# Editing a helical minibinder against a DUF4625 domain protein

The target was a bacterial DUF4625 domain-containing protein, possibly a single domain of a longer chain.

Target sequence: MKTFKYLAIIVVTLMVTATSCSDDDDTHAFHLEKGIVLTAEVPEEFVHGNRYIITGTVALPNSCYFYYDQYEYLYDGTSRLIYPIVHVDDDVACADVFKEATFSIPVEALQKETYTFKFYQGEDAEGEAQFLILEVPVVE

The site lay mostly on β-strands, where exposed tyrosines and aliphatic side chains sat among charged and polar groups, and it extended into neighbouring loops. The binder had 68 residues.

Starting design: SDEALLKMTKEQLIDKIREIIPQMAYNIAKAESGKVNPYAALYVLERQREELIRFIERLIELLEEEQQ

Here is the predicted structure of the unmutated complex.
């Protein structure tokens, strides 16, 4: 009988009951993009079970770009794909002012294999994603 | 990738599920604080939810195979 499967589904459903965001229905045009990571720093090693903060910077190419502490952290085997999410205003004039924002990602080192962190750095001319790749070995 | 998912052991799946849960809680807390863009927070939460579901469904498959 699939009792455990139904319990797990119930738990997932409860965890994803939407946080209802306040909708101010202004017609302010914007979109989200994967931000380009400029730098990233990771520890030399993780001790298994310990908690760490990995950090870096994301590009804000002009005054229409904003970073609000949101990032994708995707799991691919022993790798983690990291995409800071930037907000970009549409249909307005943008001042040509380059800035950076700092991102911080808490990580609990529960994986025993070496972590491979892949920080998004845009796409090449063929549309292939480029990454800054840093590895962190895990010790006991 | 789907190939990496199929190669994961139950222990590896459990570890990743345990990593995602506090990250979602942290993201929810940030959204509740009002200090983040709520549209960006929702976008990220949806991606986290999809990935969590993938890991849980795969873990359930492995557990069902053991019962056969």

Binder helix 2 ran along target Y73, Y75, R80, P106 and L110, while helix 3 covered target F30, L32, I85 and the strand from Q70 to Y75. The loop between these helices met target Y68 and H87. All structures and outcomes here were computed predictions, and none was measured at the bench.

## E51Q

Given E51Q in helix 3, the mutant was expected to far surpass the starting design in binding. The glutamate had lain against target L74 and Y75, hydrogen bonding to the Y75 backbone. Glutamine kept that bond and added one to the Y73 backbone. A neutral amide, able to both donate and accept hydrogen bonds, probably suited this strand better than a carboxylate. The edit was kept.

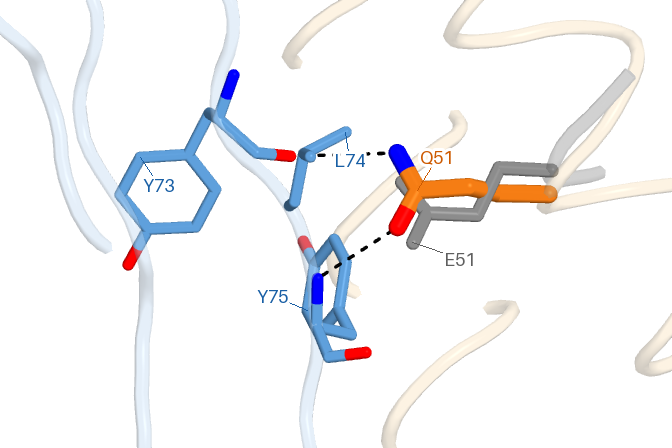
E51Q beside target Y73, L74 and Y75, with the old side chain in gray, the new one in orange and target residues in blue. Each close-up shows one of several predicted models, with close polar atoms joined by dashes; the description keeps to bonds found in a majority of the models.

## Q51Y

Upon Q51Y, the complex was predicted to form far less readily than with the best design so far. The mutant could not be placed reliably, leaving its contacts unknown. A bulky ring presumably could not reproduce the amide's fit against the target backbone. Q51 stayed.

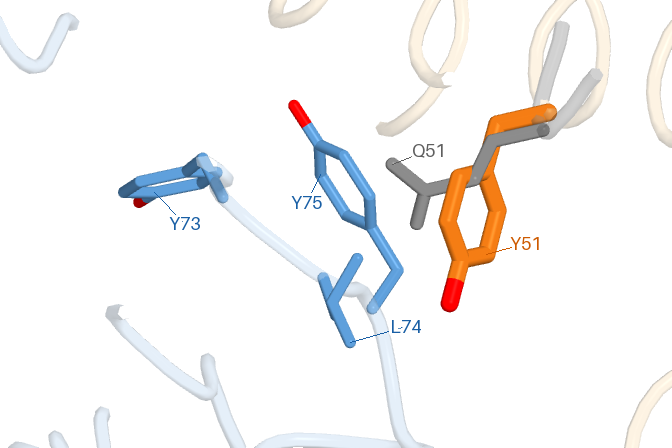
Q51Y with target Y73, L74 and Y75.

## Y43R

With Y43R in helix 3, the best design so far was outperformed in predicted binding. Tyrosine had touched target L32 and I85 and hydrogen bonded to E72. Arginine gave up L32 but formed a salt bridge with E72, and binder R47 gained contact with target L74. Charge pairing likely outweighed the lost nonpolar contact. The edit was carried forward.

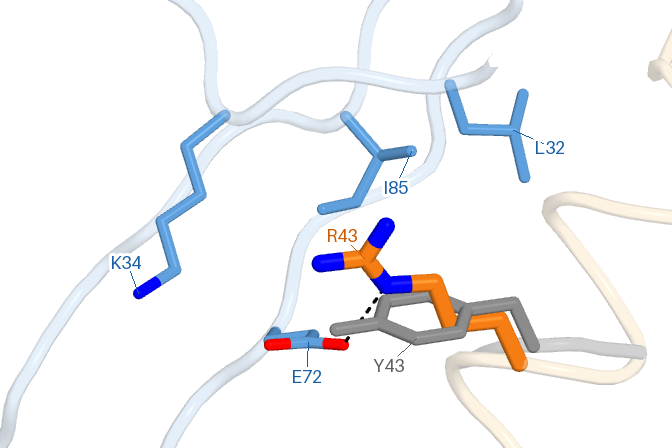
Y43R among target L32, K34, E72 and I85.

## N37W

Given N37W in the connecting loop, binding was expected to fall far short of the best design so far. Asparagine had rested against target Y68 and hydrogen bonded to H87. No dependable arrangement emerged for the mutant, perhaps because the indole was too large for this spot. The edit was dropped.

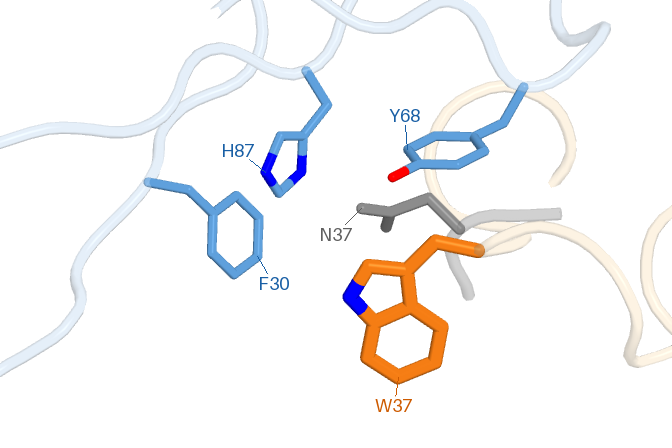
N37W, laid onto the earlier design's pose, with target F30, Y68 and H87.

## Y39E

Upon Y39E in helix 3, the modelled complex formed about as readily as before. Tyrosine had contacted target F30, and glutamate reached both F30 and L32, so the ring seemed dispensable. Binder Q51 lost its bond to the target Y73 backbone, suggesting that this bond alone did not explain glutamine's earlier advantage. Y39 was retained.

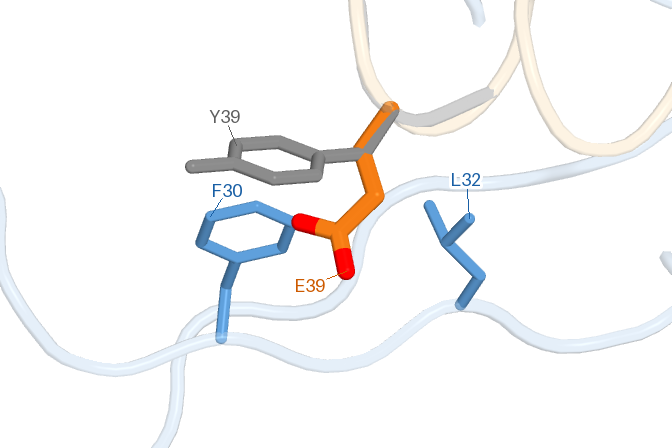
Y39E next to target F30 and L32.

## E19L and Q23M

With E19L and Q23M in helix 2, the best design so far remained much the better predicted binder. E19 had formed a salt bridge with target R80, hydrogen bonded to Y75 and Y115, and touched L110, whereas Q23 had held no consistent contact. The mutant's placement was uncertain. Losing the glutamate's polar network was the likelier cause, though the two edits were not separated. Neither was kept.

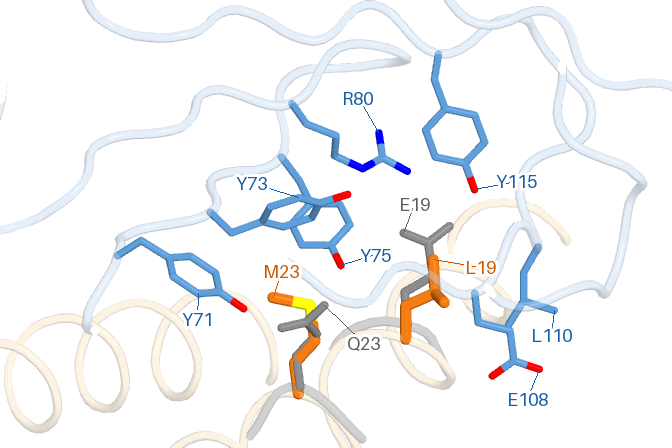
E19L and Q23M, laid onto the earlier design's pose, with target Y73, Y75, R80, L110 and Y115.

## R43F

Given R43F, the mutant was expected to bind less well than the best design so far. Phenylalanine regained target L32 and still touched E72 and I85, but the salt bridge was gone. This supported the inference that the position benefited more from positive charge than from an aromatic ring. R43 stayed.

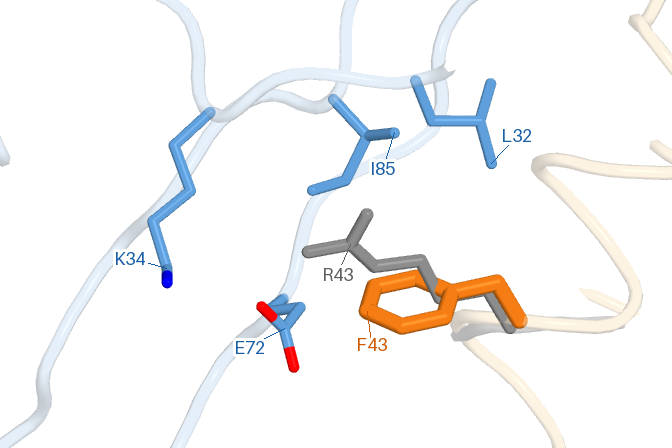
R43F among target L32, K34, E72 and I85.

## Q23R and N37D

Upon Q23R and N37D, the complex was predicted to form about as readily as before. Arginine reached target Y73 and hydrogen bonded to Y75 and the P106 backbone, where glutamine had lacked a steady partner. Aspartate preserved asparagine's contacts with target Y68 and H87. Elsewhere, binder K16 met target R80, and Q51 lost its bond to the target Y73 backbone. With no net gain, both edits were set aside.

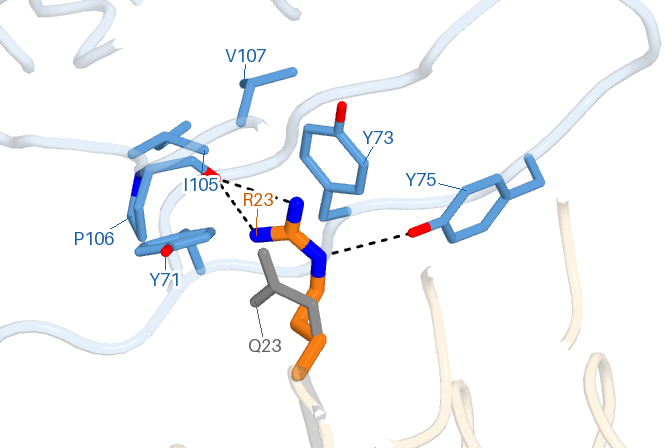
Q23R near target Y73, Y75 and P106, with the old binder laid onto the new pose.

## P22F and A40V

With P22F in helix 2 and A40V in helix 3, the best design so far was overtaken in computed binding. Proline had made no lasting contact, while phenylalanine spread across target R51, P106, V107 and E108. Valine kept alanine's contacts with target L32 and Q70 and added I85.

Binder D15 also gained a salt bridge to target K112, and E19 traded its hydrogen bond to target Y75 for bonds to the L110 and Q111 backbone. Binder N37 lost target Y68 and its hydrogen bond to H87. Fuller nonpolar coverage or a more regular helix without proline may have helped, but neither edit could be credited alone. Both were kept.

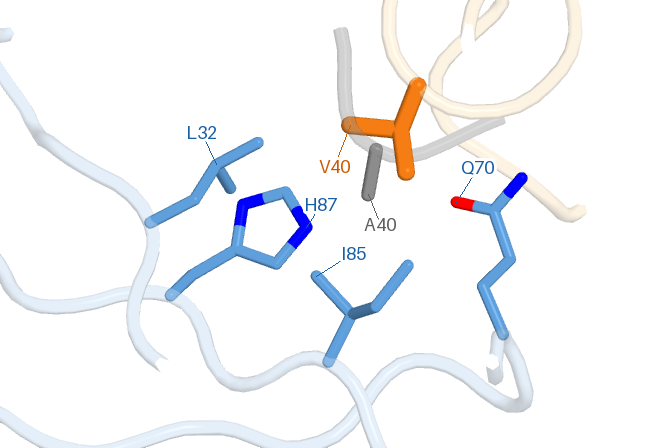
A40V with target L32, Q70, I85 and H87.

## N37P

Given N37P, the mutant was expected to fall short of the best design so far in binding. Asparagine had touched target H87, whereas proline met Y68. Amid other contact gains and losses, binder D15 lost its salt bridge to target K112, and K30 lost its bond to the target D69 backbone. A stiffer loop may have shifted the helices. N37 stayed.

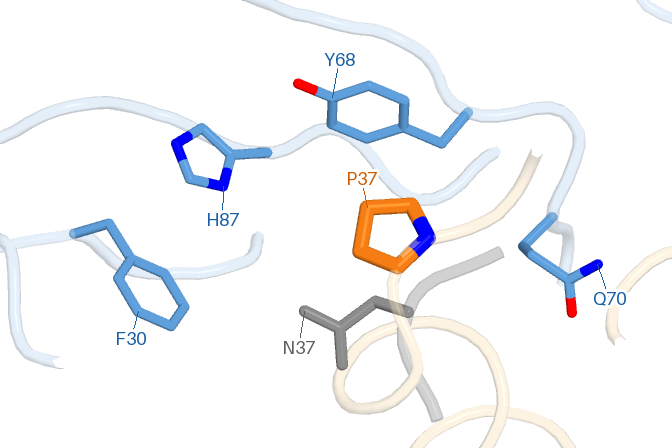
N37P with target F30, Y68, Q70 and H87.

## Q23L

Upon Q23L, the modelled complex formed about as readily as with the best design so far. Glutamine by then touched target Y73 and hydrogen bonded to the P106 backbone. Leucine contacted both without the bond, apparently an even trade. The edit was not adopted.

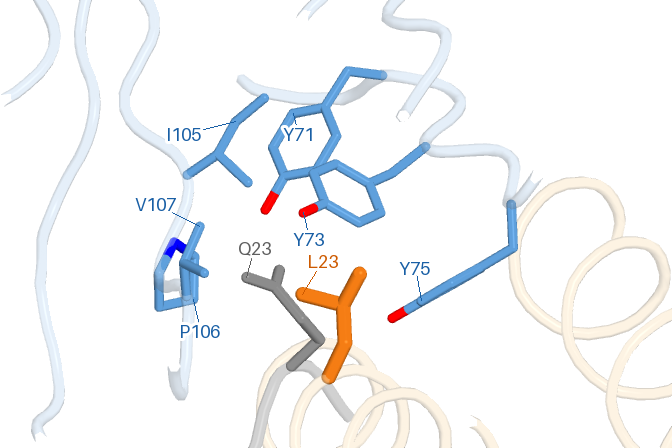
Q23L near target Y71, Y73 and P106.

## N37H

With N37H, the best design so far was roughly matched in predicted binding. Histidine held asparagine's contact with target H87 and added F30. The loop seemed to tolerate moderately sized polar residues, unlike tryptophan or proline. N37 was retained.

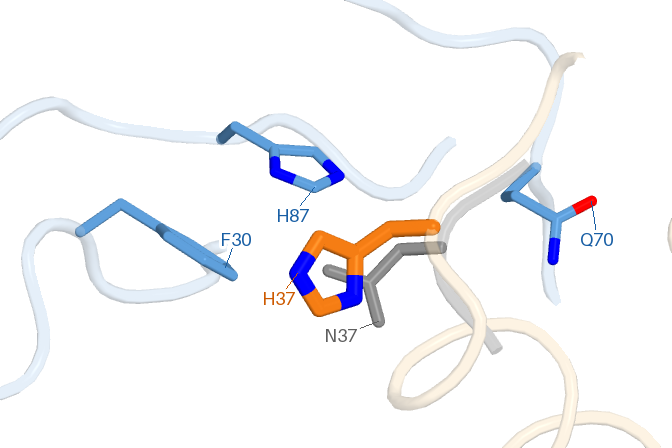
N37H beside target F30, Q70 and H87.

## Q23Y

Given Q23Y, the mutant was expected to bind about as well as the best design so far. Tyrosine kept glutamine's contacts and also leaned on target I105 and P106. However, binder F22 lost target V107, and E19 exchanged its bond to the target L110 backbone for one to Y75. Gains and losses may have cancelled, and Q23 stayed.

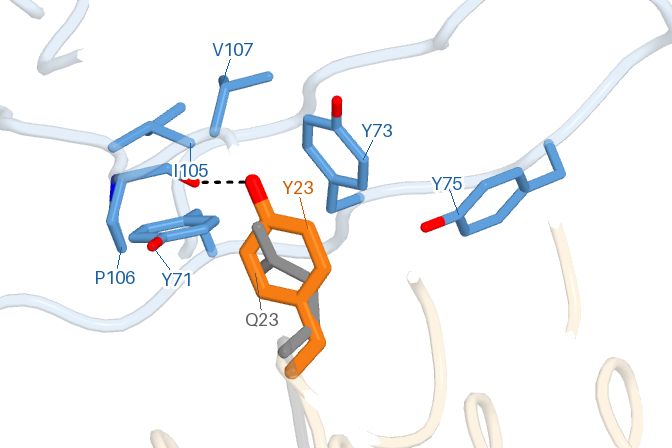
Q23Y near target Y73, I105, P106 and V107.

## K16N

Upon K16N in helix 2, the complex was predicted to form more readily than with the best design so far. Lysine had hydrogen bonded to target Q111 but held its positive charge close to R80. Asparagine bonded to R80 instead and kept the contact with target Y75. Replacing repulsion with a hydrogen bond plausibly explained the gain. The edit was carried forward.

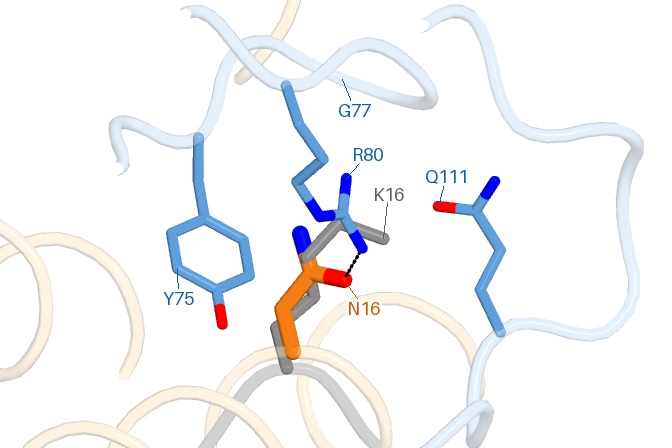
K16N with target Y75, G77, R80 and Q111.

## A41S

With A41S in helix 3, the best design so far was about equalled in computed binding. Alanine had only grazed target Q70, and serine hydrogen bonded to it. That bond may have merely replaced one to water. A41 stayed.

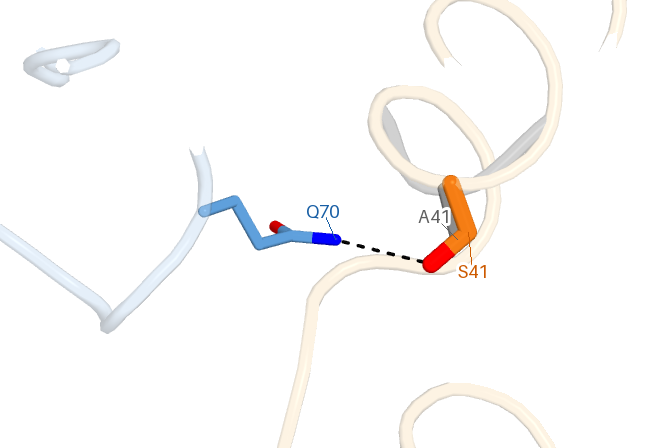
A41S beside target Q70.

## V44I

Given V44I in helix 3, binding was expected to stay about level with the best design so far. Valine had lightly brushed target Y71, E72 and I85, while isoleucine settled against Q70 and I85. The contacts did not explain why the closer fit brought no benefit. V44 was retained.

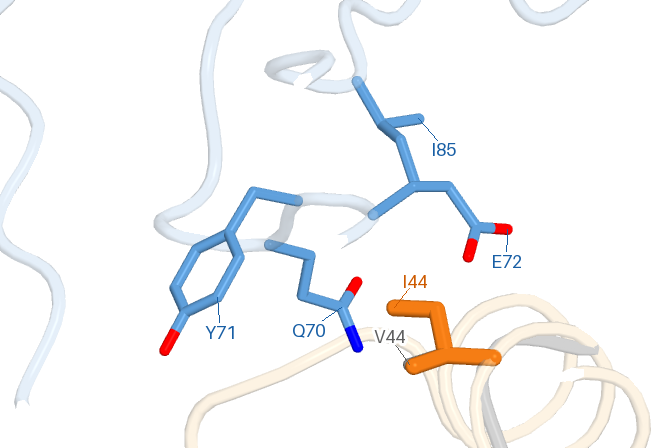
V44I near target Q70, Y71, E72 and I85, with the old binder laid onto the new pose.

## R18G

Upon R18G in helix 2, the modelled complex formed about as readily as before. Arginine had rested on target L110, which glycine scarcely reached. Binder D15 and E19 also covered that leucine, perhaps making the arginine redundant. The edit was not kept.

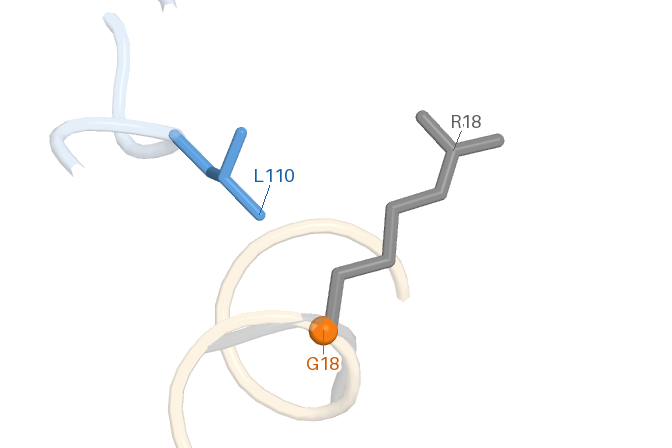
R18G beside target L110.

## The resulting design and the target's preferences

The best design overall combined K16N, P22F, A40V, Y43R and E51Q. It was predicted to bind far better than the starting design, with a confidently modelled interface.

Final design: SDEALLKMTKEQLIDNIREIIFQMAYNIAKAESGKVNPYVALRVLERQREQLIRFIERLIELLEEEQQ

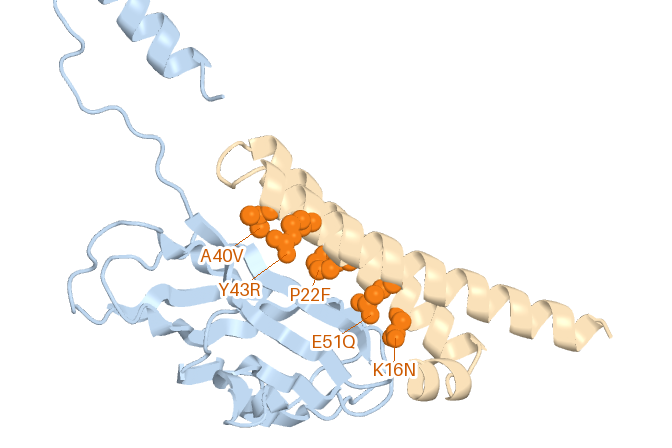
The whole final complex, with the target in pale blue, the binder in pale orange and side chains that differ from the start as orange spheres.

On binder helix 2, the predictions favored glutamate at 19 to engage target R80, Y115 and the L110–Q111 backbone, with neutral asparagine at 16 beside R80. On helix 3, they favored glutamine at 51 against the target Y75 backbone. Binder I20 and F55 also enclosed Y75 but were never varied. Phenylalanine at 22 and valine at 40 were favored as a pair, covering the patches around target P106 and I85. Arginine was preferred to aromatic residues at 43, probably because of target E72, although that salt bridge was not among the final model's contacts.

Binder positions 18, 23, 39, 41 and 44 accepted substitutions without a predicted gain, even where contacts were added. The predictions argued against lysine at 16, glutamate or tyrosine at 51, tryptophan or proline at 37, and making 19 and 23 nonpolar together.